The target is a pyridoxamine 5'-phosphate oxidase N-terminal domain-containing protein from Betaproteobacteria.

Target sequence: MDATQNLTLRRLLRSRAVAALGTVEKGEPFVSMVPYILHGAGADFLIHVSGLSAHTRQMLAQPRVSIMVSAAEDAVGDDGAAIQAQALPRVTVQGNATRIDPASRAYAAGKAAYLERFPSAQQMFELPGFSLFAISPRSARFIAGFGKAHSLSQETWAQAVGPA

Starting minibinder sequence: MSEEEEYYELAVDLFRGMFKLFDRNGKIFNSESEVLQYFEDYIIPHLLDYEDPDYDDRLKEMKEVLIEAWEEQKRIRRRRRGRRR

All structures and effects on binding described here come from computation rather than measurement.

## Mutant 1: L47Y

Given L47Y, the mutant is expected to fall far short of the starting design in binding the target. In the binder's second helix, L47 lies against target L52 and F130, while its backbone hydrogen-bonds to target S50 and S53. Tyrosine keeps these partners and adds a hydrogen bond to the backbone of target P128, but binder L48 loses contact with target L52. The larger ring may fit poorly, although the contacts alone do not explain so large a loss. The mutation is discarded.

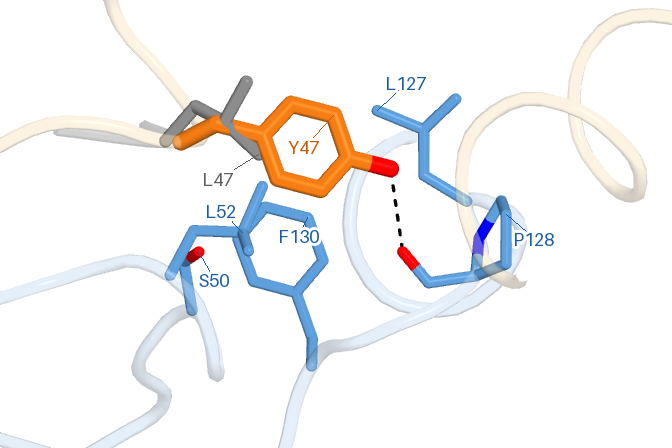
L47Y beside target S50, L52, P128 and F130, with the old side chain in gray, the new one in orange and target residues in blue. Dashes in these pictures mark polar contacts in a single prediction; only those that persist from model to model count as bonds in the text.

## Mutant 2: L10M/L47K/E51D

Binding of the L10M/L47K/E51D mutant is predicted to be severely impaired. In the starting design, L10 of the first helix meets target G51 and L52, L47 meets target L52 and F130, and the loop residue E51 hydrogen-bonds to the backbone of target M33. The mutant cannot be placed reliably on the target. A charge among hydrophobic residues or a shortened acidic side chain could each contribute, but neither is isolated, and none of the mutations is kept.

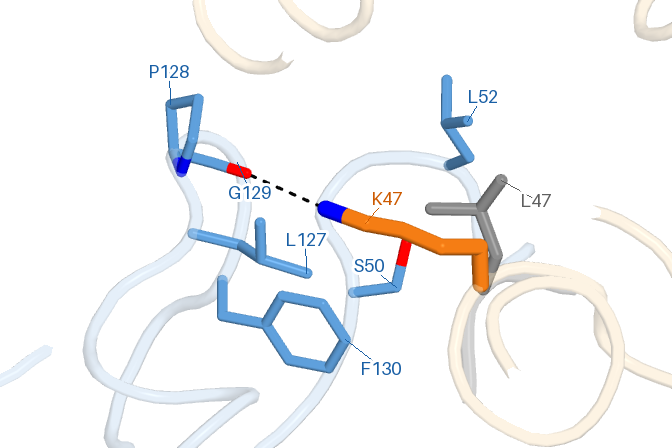
L47K with target S50, L52, P128 and F130.

## Mutant 3: Y42N

According to the model, Y42N probably leaves recognition of the target intact. Tyrosine and asparagine at this second-helix position both only graze target M124, which suggests that the ring contributes little. New contacts from binder M18 to target P128, and from binder L21 and F22 to target L127, bring no evident benefit. The starting design is retained.

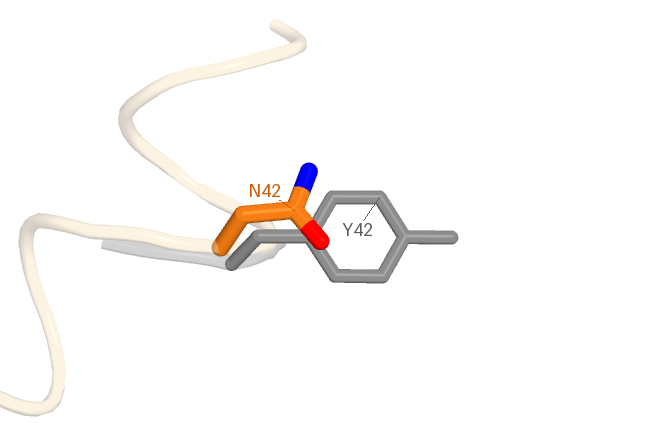
Y42N, with no target residue near enough to be drawn.

## Mutant 4: R83P

For R83P, computed binding to the target holds steady. The position lies near the end of the third helix, where neither residue makes lasting contact with the target. Proline usually disrupts helices, but this probably matters little so close to the terminus. The mutation is not carried forward.

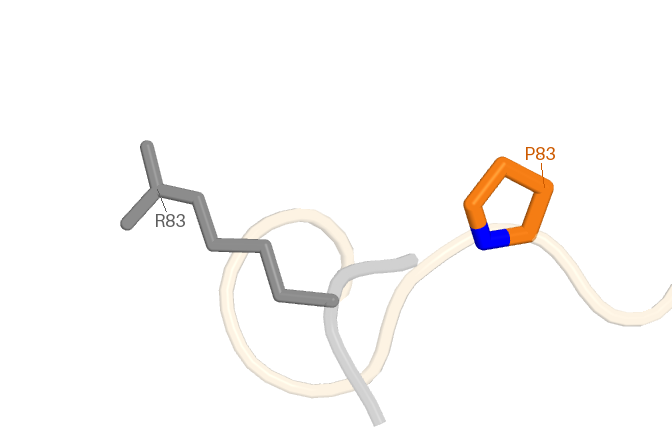
R83P, with the old binder laid onto the new pose and no target residue in range.

## Mutant 5: L10M/L14Y/E51L

For L10M/L14Y/E51L, we would expect much weaker binding than for the starting design, which stays in place. Binder L10 and L14 originally both touch target L52 from the first helix, and the mutant has no dependable bound arrangement. Tyrosine may crowd this surface, and leucine at position 51 cannot form a side-chain hydrogen bond, but the effects cannot be separated.

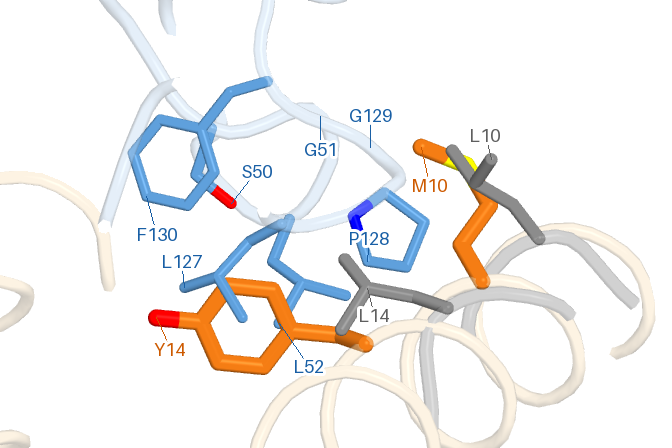
L14Y and L10M near target G51, L52, L127 and F130.

## Mutant 6: E51R

With E51R alone, the binder is expected to fall well below the starting design in binding. The loop glutamate rests against the target's strand residues F30 and S32 and hydrogen-bonds to the backbone of target M33. Arginine yields no trustworthy pose and is rejected. Being longer, positive and a hydrogen-bond donor, it probably cannot take over the role of the carboxylate.

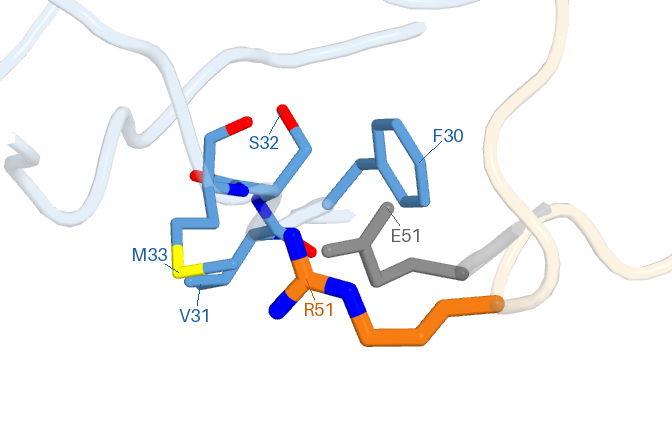
E51R laid onto the earlier design's pose, beside target F30, V31, S32 and M33.

## Mutant 7: A11G

In predicted binding, the A11G mutant is essentially unchanged. The methyl group of A11, in the first helix, touches target L52, whereas glycine scarcely reaches it. Binder M62 now contacts that same leucine and may compensate. Alanine is retained.

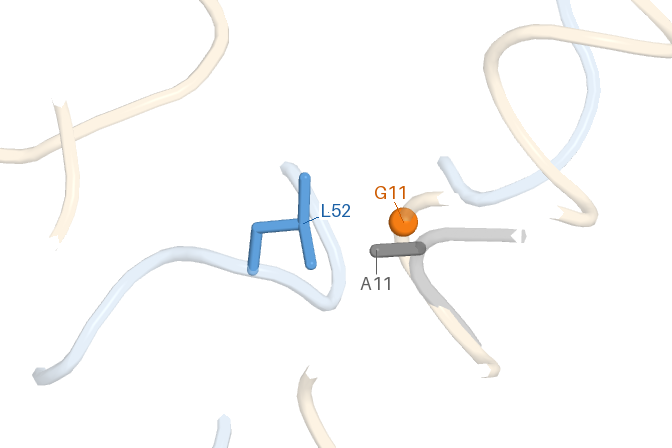
A11G next to target L52.

## Mutant 8: M18Q

The model indicates that M18Q probably impairs recognition of the target severely. M18 extends from the first helix to L127 in a target loop, and with glutamine no reliable complex emerges. The two side chains are similar in size, so the likely cause is a polar amide where a hydrophobic partner is preferred. The mutation is dropped.

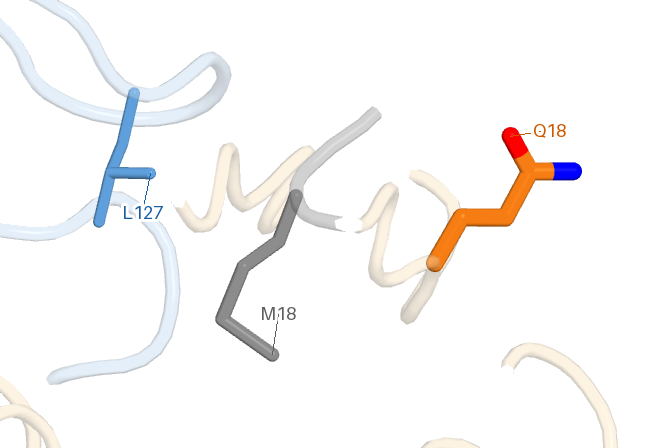
M18Q laid onto the earlier design's pose, beside target L127.

## Mutant 9: M62L

For M62L, predicted binding to the target is higher. Methionine at this third-helix position only brushes target L52, whereas leucine settles against it, joining binder Y7, L10, A11 and L14 around that residue. A branched, less flexible side chain plausibly completes the hydrophobic enclosure. This mutant becomes the best design so far, and M62L is carried forward.

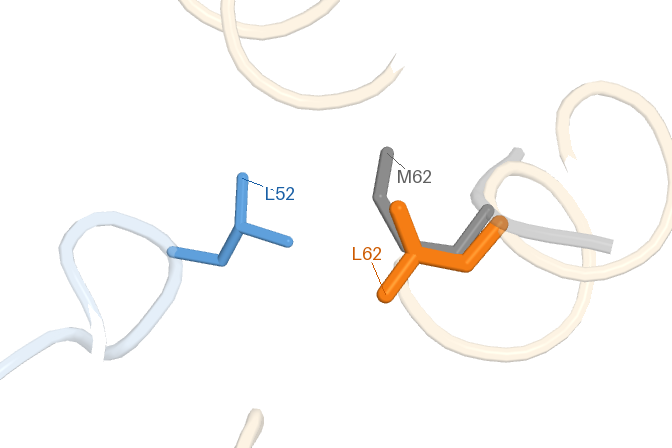
M62L beside target L52.

## Mutant 10: D49Y

For D49Y, we would expect binding far weaker than that of the best design so far. The loop aspartate contacts target F30, S32 and S53, and hydrogen-bonds to the backbone of target A54 and H55 and to the H55 side chain. Tyrosine still touches target S53 and H55 but makes none of these bonds. Hydrogen bonds from binder Y7 to target L52 and from binder Y38 to target Q123 also disappear. The site appears to suit a compact hydrogen-bond acceptor, and aspartate stays.

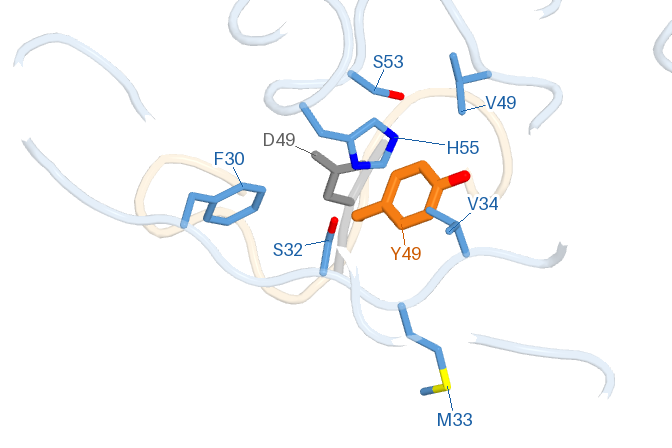
D49Y among target F30, S32, S53 and H55.

## Mutant 11: D13W/L21Y/L47F

Given D13W/L21Y/L47F, the mutant is expected to bind less well than the best design so far. In the first helix, W13 lies against target P128 and G129, where aspartate hardly reached P128. Y21 adds target Q123 and L127 to leucine's contact with E126, and hydrogen-bonds to E126. F47 keeps leucine's partners. However, binder A11 parts from target L52, and binder Y38 loses its bond to target Q123. The added aromatic bulk may disturb the central fit, and the set is discarded.

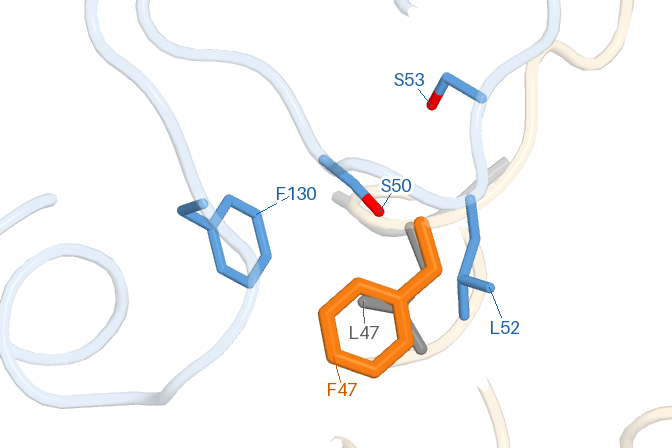
L47F with target S50, L52, S53 and F130.

## Mutant 12: L21F/D49K/E51Q

Modelled binding of the L21F/D49K/E51Q mutant is greatly impaired. Binder position 21 shifts its contact from target E126 to L127. In the loop, K49 loses the aspartate's hydrogen bonds and merely skims target S53, while Q51 touches target S32 without bonding to M33. Losing both acidic anchors is the likeliest cause, and a new hydrogen bond from binder D52 to the backbone of target A54 does not rescue the design. None of the mutations is retained.

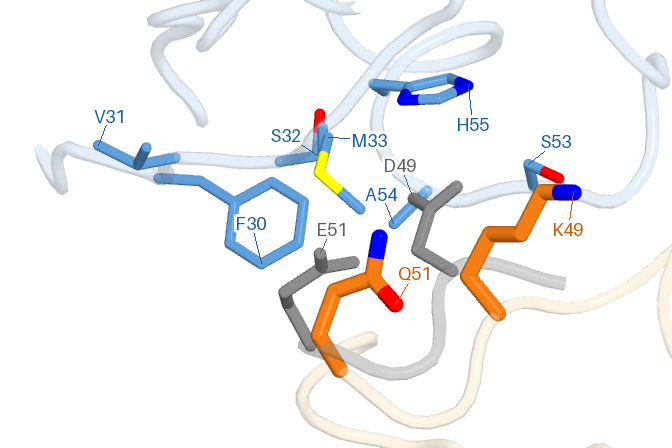
D49K and E51Q near target F30, S32, M33, S53 and H55.

## Mutant 13: L21Y/D49V/E51H

By the model's account, L21Y/D49V/E51H probably weakens recognition of the target sharply. Y21 again spans target Q123, E126 and L127. V49 touches target L52 and S53, and H51 touches target S32, but neither preserves the original hydrogen bonds. Binder L47 also loses its backbone bonds to target S50 and S53, and binder L62 leaves target L52, suggesting that the disturbance spreads beyond the loop. The mutant is set aside.

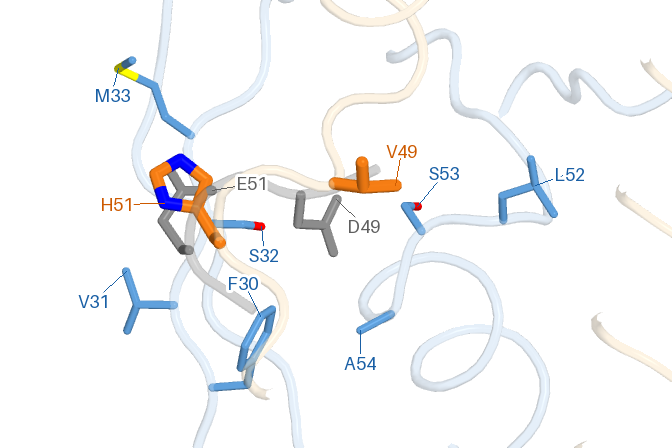
D49V and E51H near target S32, M33, L52 and S53.

## Mutant 14: K20R

For K20R, computed binding stays about level with the best design so far. Neither side chain at this first-helix position engages the target consistently, and the positive charge is conserved, so little effect is to be anticipated. Lysine is kept.

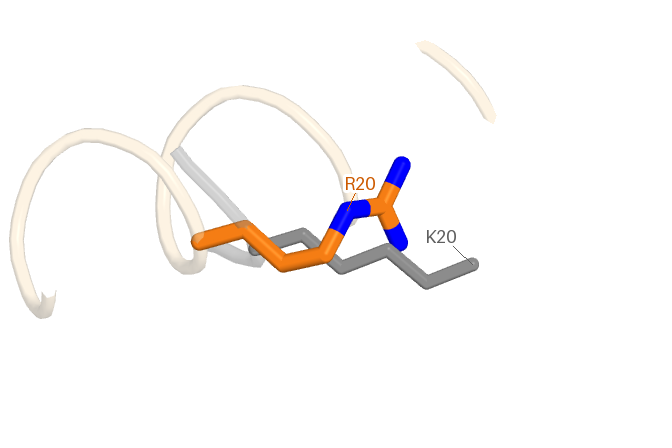
K20R, with no target residue close enough to appear.

## Mutant 15: L14V/L47K/D49N

We would expect L14V/L47K/D49N to bind more weakly than the best design so far. V14 contacts target G129 in place of L52. K47 keeps backbone hydrogen bonds to target S50 and S53, lies along L52 and F130, and bonds to the P128 backbone, so lysine here does not by itself preclude a bound pose. N49 hydrogen-bonds to target S53 and H55 but loses the bonds to the A54 and H55 backbone. Looser packing and a partly preserved polar network may together explain the decline, and the mutations are not adopted.

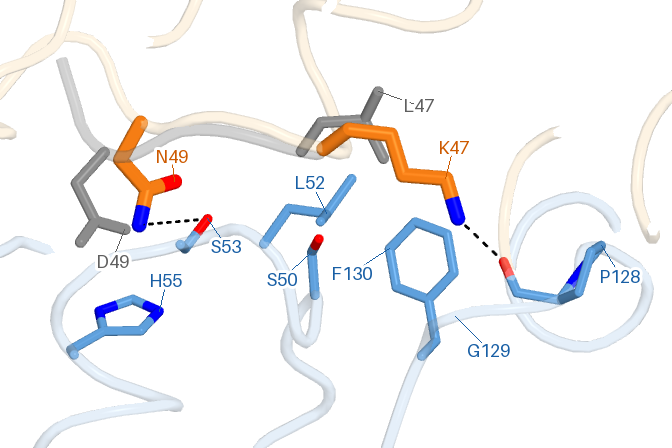
L47K and D49N with target S50, L52, S53, H55, P128 and F130.

## Mutant 16: D13E/M18L/H46Y

Given D13E/M18L/H46Y, the mutant is expected to surpass the best design so far in binding the target. The longer E13 reaches target P128 more fully, and L18 preserves the hydrophobic contact with target L127. In the second helix, Y46 keeps histidine's contacts with target M124 and F130 and adds a hydrogen bond to target S120. Binder L14 gains target F130, although binder Y38 loses its bond to target Q123 and binder L47 its contact with target L52. The new hydrogen bond and closer packing plausibly outweigh these losses, but no single mutation can be credited. All three are carried forward with M62L.

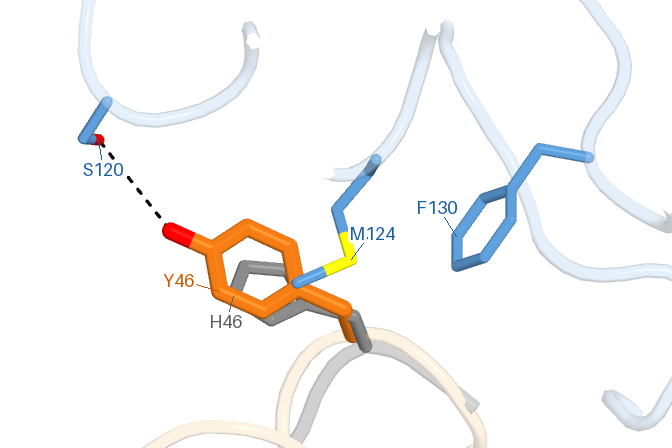
H46Y beside target S120, M124 and F130.

## Mutant 17: A11R

Predicted binding of the A11R mutant is strongly impaired relative to the best design so far. Arginine still touches target L52, and binder L47 regains that contact, but binder L62 loses it. Since glycine is tolerated at position 11, the likely difficulty is a long, charged side chain intruding into the enclosure around target L52. The mutation is rejected.

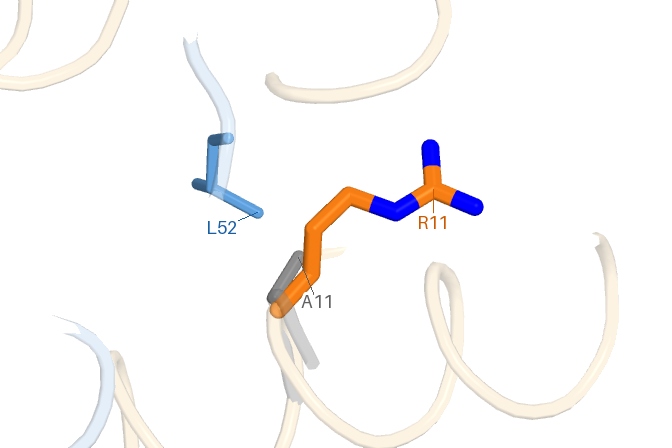
A11R next to target L52.

## What the target favors

The best design overall is D13E/M18L/H46Y/M62L, which has a confidently modelled interface and is predicted to bind better than the starting design.

Final sequence: MSEEEEYYELAVELFRGLFKLFDRNGKIFNSESEVLQYFEDYIIPYLLDYEDPDYDDRLKELKEVLIEAWEEQKRIRRRRRGRRR

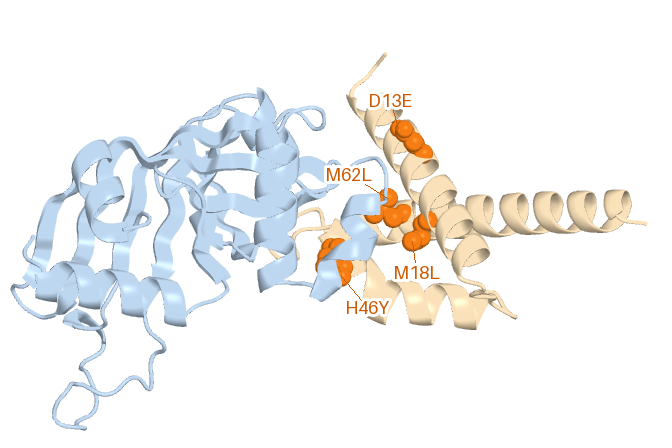
The final complex, with the target in pale blue, the binder in pale orange and side chains that differ from the start as orange spheres.

The predictions favor a close hydrophobic enclosure of target L52, formed by binder Y7, L10, A11, L14, L48 and L62, with a small residue at position 11 and leucine over methionine at 62. Beside it, they favor a nonpolar residue at 18 against target L127, and leucine at 47, which touches target F130 while its backbone bonds to S50 and S53. Tyrosine at 46 and glutamate at 13 appear suitable, though they are supported only in combination with M18L.

The polar part of the interface rests on the binder's loop, where the predictions favor aspartate at 49 for target A54 and H55, and glutamate at 51 for the backbone of target M33. Every mutant that replaces either is predicted to bind less well. Arginine at 11, glutamine at 18 and tyrosine at 47 are also disfavored, while the substitutions at 20, 42 and 83 make little difference. Extra contacts from larger side chains are not predicted to help when the acidic anchors or the fit around target L52 are lost in exchange.